Minibinder side chains against bacterial L-dopachrome isomerase

This site on bacterial L-dopachrome isomerase asked a binder to match a chemically mixed surface. Much of it lay in loops, where nonpolar side chains sat among serines, charged groups and exposed backbone. Covering such a surface buries hydrocarbon, but it also takes water away from polar groups, which then need other partners.

Target sequence: MPMIEAKVTVELPAEKRDVLRAEFGKAISLMGKPESYLMVNLLDKQDLYFGGKKLDKGAYVEVKVLGGVDGGASGKMTARLCEILQKELGIPGNAVYVSYWGTANWGWNGGNF

Starting minibinder, 94 residues: SMSKEEVIEKIVELVLSMSGEAYEKIKELLKKEFPKIDADVDLAKLGEDTVLVIFIIVKDGFIQEIGAVRINVNYDKEKLKEFIEKAFEIIEKQ

Folding the sequences together gives this model.
């Protein structure tokens, strides 16, 4: 069960939101998780500061999953997320953080898995 | 082509392997076995030898969990096989 939240400095018009949703959906299989349960939250126009300086183009992405996070899988996921953000938004990889979070407790539809 | 029993045995092997490639291989097997049903899984590693296996379908645009089981990969081979057999029966009745 996966969740991706992406905070980006740039504005996201409707067509970019749809492309990011689709590309994140294809990418979540790198984490061994089903796209059918993926929730995506896209937050644009975020004020991100890195090393004390405001980023013109930057992103912070949180990837949360039910269960554990495999280091090899998350490495591939980081590379893919950076490719998507560069291609679609022009955000360079050196302005992208990605963090990975696993938990044993995940609720949905009034209960836990 | 593989029989249903052979597909189930292959899925059992893939889950018990705890391989990072198990999800993609199981997804491919489910697509081949159930081409008209959108069936999926989650293989959530809860510990060194523990995986939570969840079978899922998408029906009429709604996601449905059809079953879940916690498996110790060293001891629960038969429990896993029985779970997958039941999941297959449920999917076939859709």
């Amino acid at each position: 069960m996966p969740m991706i939240e992406a905070k980006v400095t740039v504005e996201l018009p409707a067509e970019k939101r749809d492309v990011l949703r689709a590309e994140f959906g294809k990418a979540i299989s790198l984490m061994g998780k089903p796209e059918s349960y993926l929730m995506v939250n896209l937050l644009d126009k975020q004020d991100l500061y890195f090393g004390g300086k405001k980023l013109d183009k930057g992103a912070y992405v949180e990837v949360k999953v039910l269960g554990g996070v495999d280091g090899g899988a998350s490495g591939k996921m980081t590379a893919r997320l950076c490719e998507i953000l560069q291609k679609e938004l022009g955000i360079p990889g050196n302005a992208v953080y990605v963090s990975y979070w696993g938990t044993a407790n995940w609720g949905w539809n009034g209960g836990n898995f | 082509s593989m029989s249903k029993e052979e597909v189930i045995e292959k899925i059992v092997e893939l889950v018990l392997s705890m391989s990072g490639e198990a999800y993609e291989k199981i997804k491919e097997l489910l697509k081949k076995e159930f081409p008209k049903i959108d069936a999926d899984v989650d293989l959530a590693k809860l510990g060194e030898d523990t995986v939570l296996v969840i079978f899922i379908i998408v029906k009429d645009g709604f996601i449905q969990e059809i079953g879940a089981v916690r498996i110790n990969v060293n001891y629960d081979k038969e429990k896993l096989k029985e779970f997958i057999e039941k999941a297959f029966e449920i999917i076939e009745k859709q």

All structures and effects on binding described here were computed rather than measured. Each design was made from, and compared with, the best one so far, called the current lead. Residues belong to the binder unless marked as the target's.

The first design, Tyr23→Lys/Gln64→Leu, was strongly disfavored by the calculation. Tyr23, on helix 2, had rested against target Ser29, Gly32, Lys33 and Pro34, whereas Gln64 on strand 3 only grazed target Tyr37. The variant could not be placed reliably on the target. Loss of the aromatic ring seemed the likelier cause, although the edits were not separated.

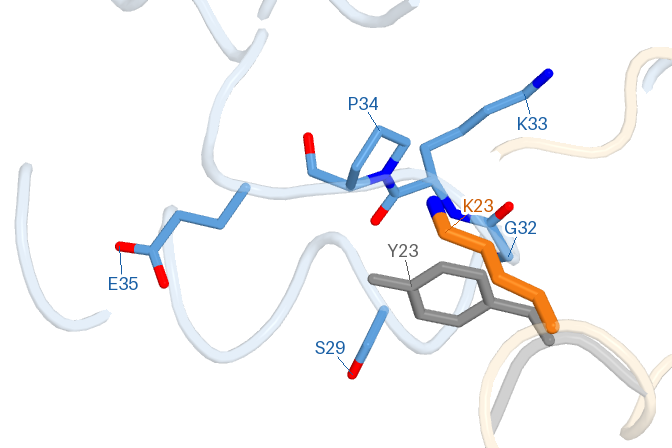
Tyr23→Lys is overlaid on the earlier pose, with the old side chain gray, the new one orange, and target Ser29 and Gly32 through Glu35 blue. Only one of the repeated predictions is pictured each time, with dashes for its possible hydrogen bonds; the text goes by what most predictions agree on, which may be fewer bonds.

With Tyr23→Leu/Arg70→Val, predicted affinity fell sharply. The pair removed both the tyrosine ring and the strand 3 side chain that hydrogen-bonded to the backbone of target Phe113. No dependable binding arrangement emerged, so keeping position 23 hydrophobic was not enough in this combination.

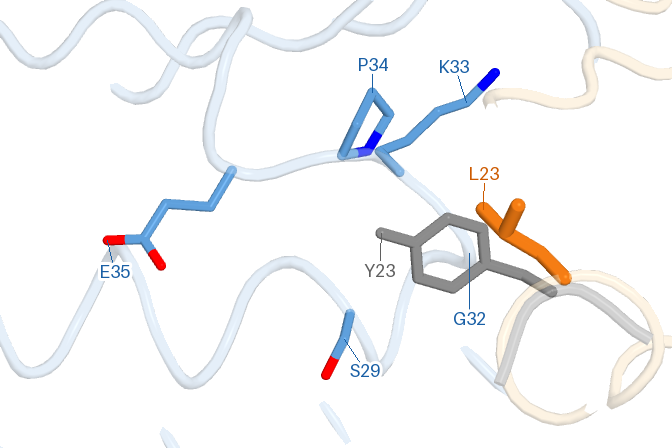
Tyr23→Leu is overlaid on the earlier pose beside target Ser29 and Gly32 through Glu35.

Arg70→Met alone left predicted affinity about the same, and the start remained the current lead. Methionine gave up the hydrogen bond to target Phe113 and found no lasting contact. That bond therefore appeared dispensable, which pointed toward position 23 in the preceding design, though valine at 70 was not tested alone.

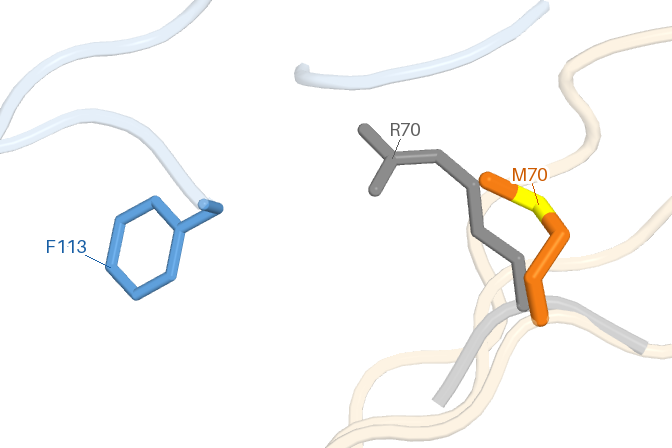
Arg70→Met is shown with target Phe113.

Leu52→Asp/Glu89→Lys made the binder far less likely to bind, by the model. Leu52 on strand 2 had leaned on target Phe113, while Glu89 on helix 3 had no regular partner on the target. The variant had no trustworthy pose. A plausible reason was the cost of putting a carboxylate where leucine had covered an aromatic ring.

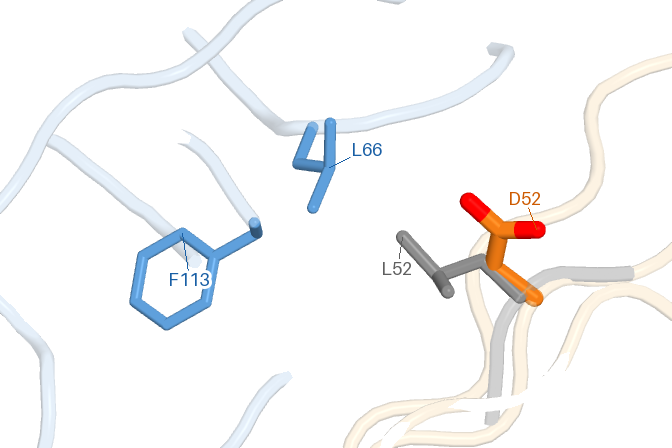
Leu52→Asp is shown with target Leu66 and Phe113.

The calculation heavily disfavored Tyr23→Leu/Lys45→Gln. Lys45 on strand 1 had formed a backbone-to-backbone hydrogen bond with target Gly68, which glutamine could in principle also make. The model's inability to settle on a complex thus cast more suspicion on the replacement of Tyr23.

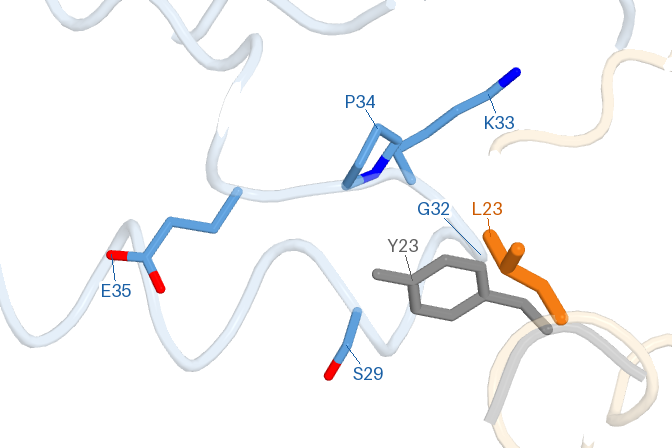
Tyr23→Leu is superimposed on the earlier pose near target Ser29 and Gly32 through Glu35.

Ile56→Val/Gln64→Ile was predicted to leave stability essentially unchanged and was not kept. On strand 2, the shorter Val56 still met target Tyr37 but no longer reached target Pro34, and position 64 lost its faint touch on that tyrosine. Nearby, Ile63 gained contact with target Trp108, while the backbone hydrogen bond from Glu65 to target Tyr37 disappeared. These shifts may have offset one another.

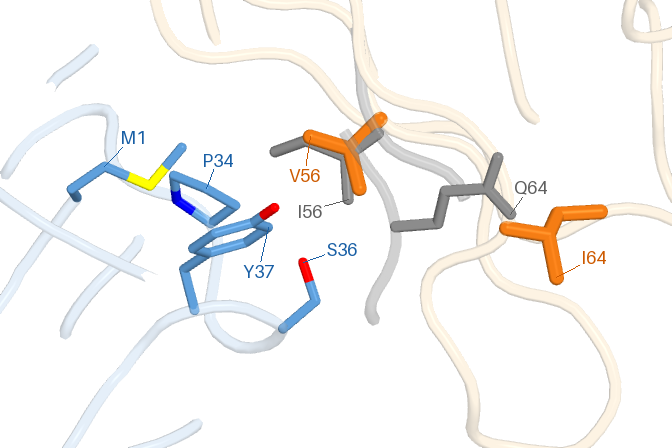
Ile56→Val/Gln64→Ile is shown with target Met1, Pro34, Ser36 and Tyr37.

Lys45→Thr/Ile56→Ser raised predicted affinity and became the current lead. Thr45 preserved the backbone pairing with target Gly68 and added a hydrogen bond to that residue's backbone, a role suited to a hydroxyl held close to the main chain. Ser56 gave up isoleucine's packing and only brushed target Tyr37, and Glu65 lost its backbone bond to the same residue. The threonine bond offered a reasonable explanation, but neither edit was isolated.

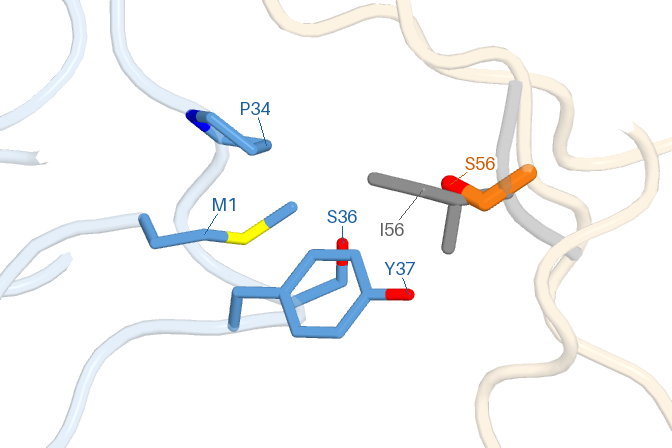
Ile56→Ser is shown with target Met1, Pro34, Ser36 and Tyr37.

Tyr23→Glu was predicted to destabilize the complex severely. In the current lead, the ring had covered target Ser29, Gly32 and Lys33, and with glutamate the model found no convincing pose. This single edit showed that position 23 mattered in its own right, probably because a flexible, charged side chain could not replace a broad, flat packing surface.

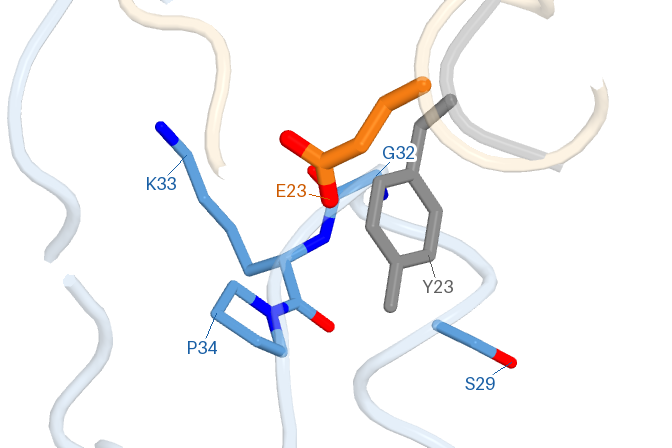
Tyr23→Glu is overlaid on the earlier pose beside target Ser29, Gly32, Lys33 and Pro34.

Glu24→Asn was favored by the calculation and carried forward. On helix 2, glutamate had hydrogen-bonded to target Ser29, and asparagine now bonded to that residue's backbone. An amide can donate to a carbonyl as a carboxylate cannot, which may have helped seat the binder. Hydrogen bonds also appeared between the Leu43 backbone and target Lys33, and between Ser56 and target Tyr37.

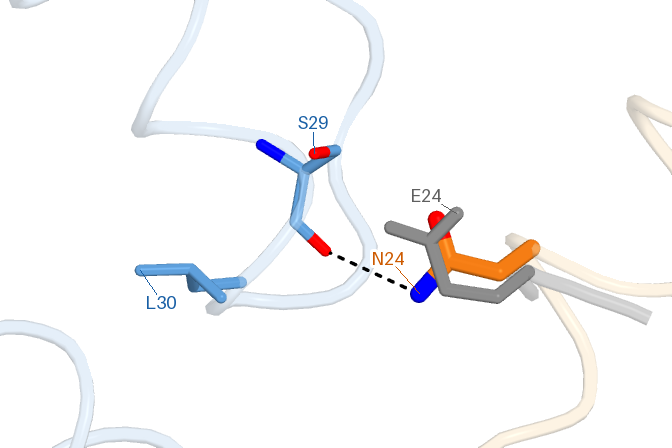
Glu24→Asn is shown with target Ser29 and Leu30.

After Leu46→Tyr, the binder was about as likely to bind, by the model, and the edit was set aside. The larger loop residue kept leucine's contact with target Ala104 and extended to target Gly67. Asp40 also met target Ser36, but Arg70 lost its bond to target Phe113. The extra coverage brought no clear net benefit.

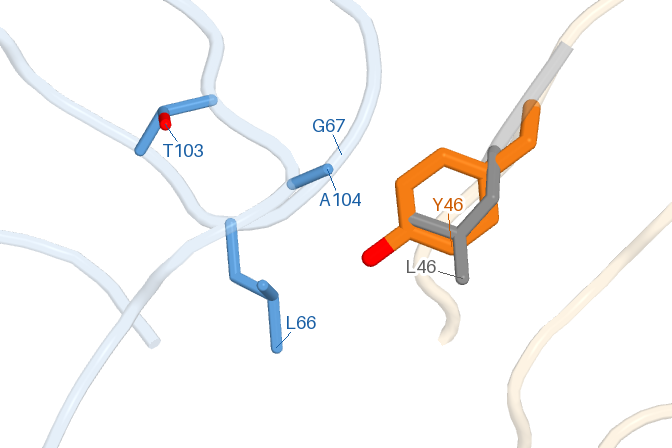
Leu46→Tyr is shown with target Leu66, Gly67, Thr103 and Ala104.

Predicted affinity for Asn24→Leu/Asp42→Val fell steeply. Asp42 on strand 1 had formed a salt bridge with target Lys33 and a hydrogen bond to the backbone of target Met1. Valine lay against target Met1, Pro34 and Tyr37 but could supply neither polar interaction, and Leu24 likewise lost the bond to target Ser29. Ile54 also parted from target Met1, and Ser56 stopped bonding to target Tyr37. Nonpolar contact apparently could not replace this polar network, though each edit's share was unresolved.

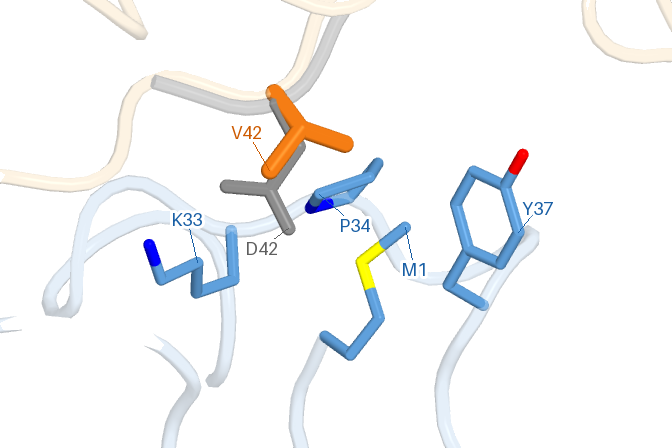
Asp42→Val is shown with target Met1, Lys33, Pro34 and Tyr37.

Val41→Phe was neither favored nor disfavored, so the current lead stood. Either residue at this strand 1 position only skimmed target Pro34. Although Asp40 gained contact with target Ser36, the added ring seemed to have little to engage.

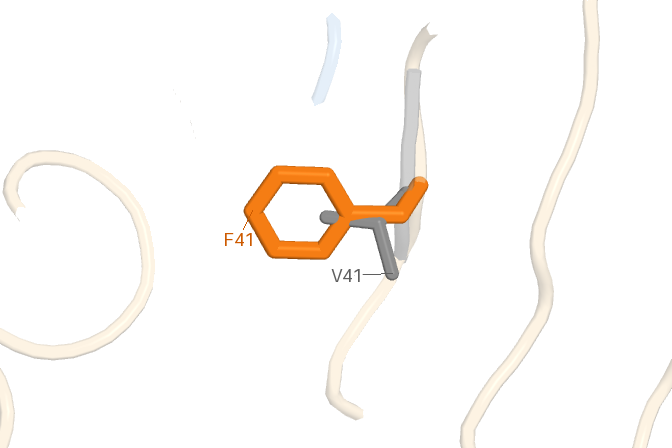
Val41→Phe is shown with no target residue close enough to be drawn.

Ile63→Pro/Ala68→Lys was predicted to stabilize the complex, and both strand 3 edits entered the current lead. Isoleucine had touched target Ser36, Tyr37 and Trp108, of which proline retained only the tyrosine. Where Ala68 had made no persistent contact, lysine lay against target Phe113 and hydrogen-bonded to the backbone of target Asn112. Its long hydrocarbon stem and terminal amine suited that double role, but proline's stiffening of the backbone could also have contributed.

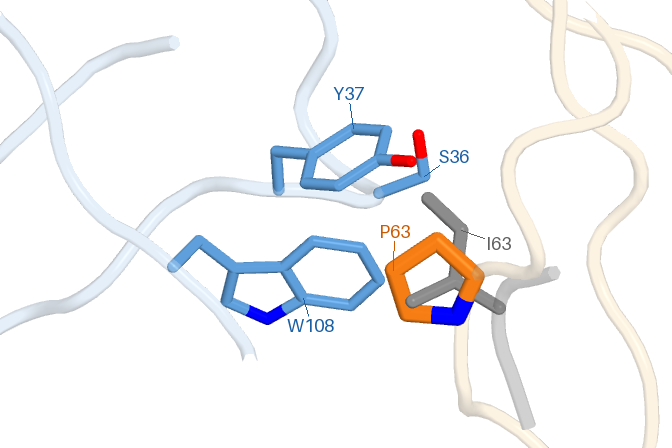
Ile63→Pro is shown with target Ser36, Tyr37 and Trp108.

Leu46→Val/Val58→Ala lowered predicted affinity. Val46 still met target Ala104, and position 58 on strand 2 remained in marginal contact with target Ser36, so the local contacts did not explain the result. The losses lay elsewhere: Tyr23 left target Pro34, and hydrogen bonds vanished between Asn24 and target Ser29 and between Asp40 and target Ser36. The smaller side chains may have altered how the binder sat.

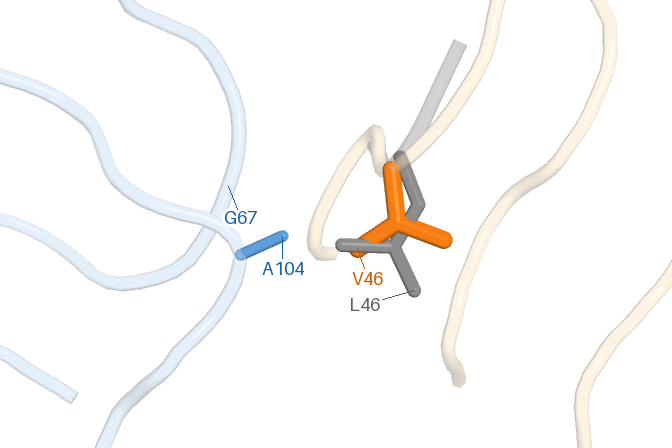
Leu46→Val is shown with target Gly67 and Ala104.

The Ile54→Tyr/Lys68→His design was less likely to bind, by the model. Tyr54 on strand 2 kept isoleucine's contacts with target Met1 and Phe113, but His68 lost lysine's hold on target Asn112 and Phe113. Packing of Asp40 against target Pro34 and of Leu52 against target Phe113 also lapsed, as did the bond from Ser56 to target Tyr37. Shorter reach at 68, crowding at 54, or both could have been responsible.

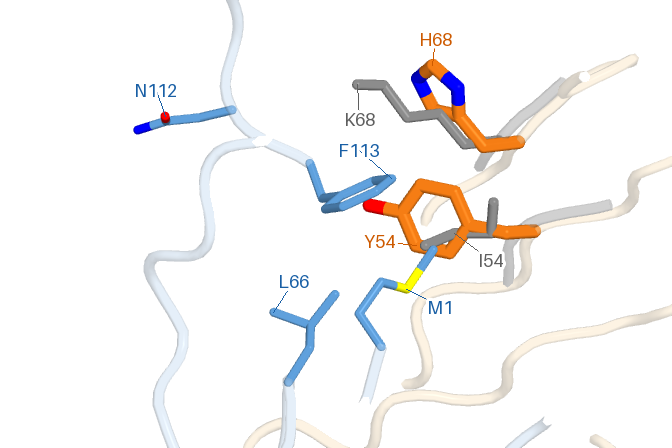
Ile54→Tyr/Lys68→His is shown with target Met1, Leu66, Asn112 and Phe113.

Tyr23→Glu/Ile54→Phe brought a large fall in predicted affinity. The edits altered the residues covering the target's Ser29 to Pro34 stretch and its Met1 and Phe113, and no reliable complex was obtained. Glutamate at 23 had already produced such an outcome alone, so little could be learned about Phe54.

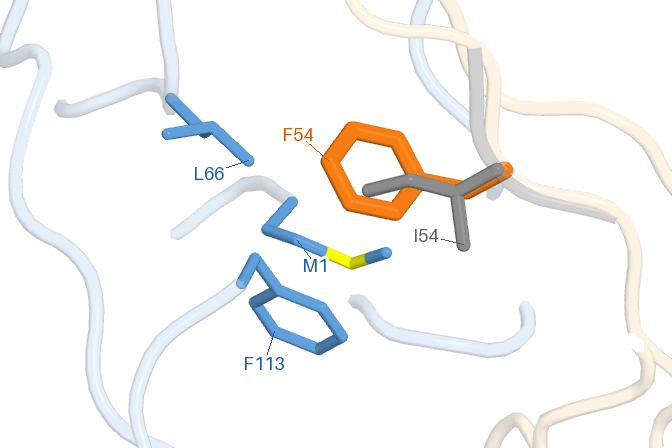
Ile54→Phe is overlaid on the earlier pose beside target Met1, Leu66 and Phe113.

Ala44→Asp/Glu65→Asp was disfavored by the calculation. On strand 1, Asp44 kept alanine's contact with target Leu66 and gained a hydrogen bond to the backbone of target Met1 and a salt bridge with target Lys33. However, Asp42 lost its own bridge to that lysine, suggesting that the carboxylates competed for one partner. Leu46 shifted from target Ala104 to target Leu66, and Asp40 left target Pro34. Position 65 made only glancing contacts before and after, though its edit could not be excluded as a cause.

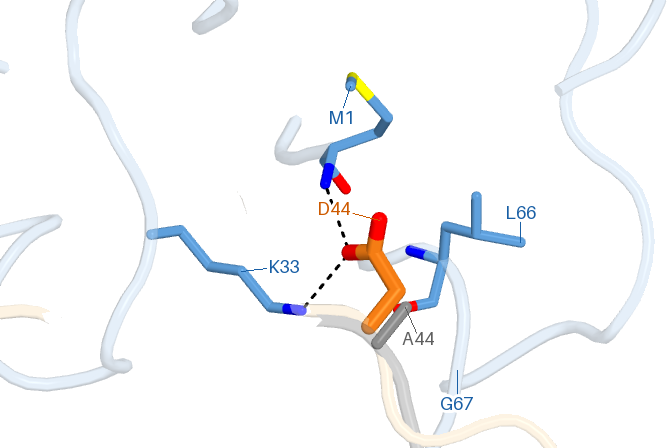
Ala44→Asp is shown with target Met1, Lys33, Leu66 and Gly67.

Tyr23→Lys/Asn24→Glu was predicted to destabilize the complex greatly. Helix 2 lost both its packing ring and the amide that bonded to the backbone of target Ser29, and the binder's placement became uncertain. This agreed with the earlier preferences at both positions.

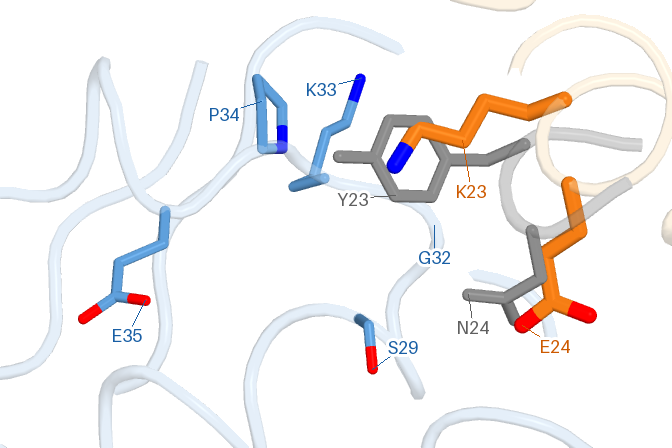
Tyr23→Lys/Asn24→Glu is shown with target Ser29 and Gly32 through Glu35.

The best design overall carried Glu24→Asn/Lys45→Thr/Ile56→Ser/Ile63→Pro/Ala68→Lys. The calculation favored it over the start by a wide margin and modelled its interface with confidence.

Final sequence: SMSKEEVIEKIVELVLSMSGEAYNKIKELLKKEFPKIDADVDLATLGEDTVLVIFSIVKDGFPQEIGKVRINVNYDKEKLKEFIEKAFEIIEKQ

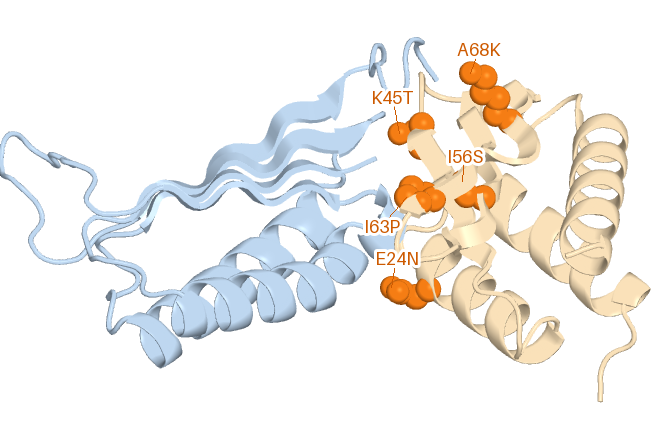
The whole final complex is shown with the target pale blue, the binder pale orange, and side chains that differ from the start as orange spheres.

Taken together, the predictions favored tyrosine at binder position 23, spread across target Ser29, Gly32, Lys33 and Pro34, with asparagine beside it at 24 to bond to the target backbone. Single edits supported both preferences. Paired edits, which were less conclusive, supported aspartate at 42 for target Met1 and Lys33, and aliphatic side chains at 52 and 54 against target Phe113. Threonine at 45, bonded to target Gly68, was favored together with serine at 56. Lysine at 68, reaching target Asn112 and Phe113, was favored together with proline at 63. Each retained design added a hydrogen bond from a binder side chain to the target backbone.

The predictions argued against designs that replaced Tyr23 with a charged or aliphatic residue, put a charge at 52, made 24 and 42 nonpolar, or added a competing carboxylate near target Lys33. Shrinking 46 and 58 together was also disfavored, as was pairing tyrosine at 54 with histidine at 68. Larger aromatic residues at 41 or 46 offered no predicted advantage, and the hydrogen bond from Arg70 could be given up at little apparent cost.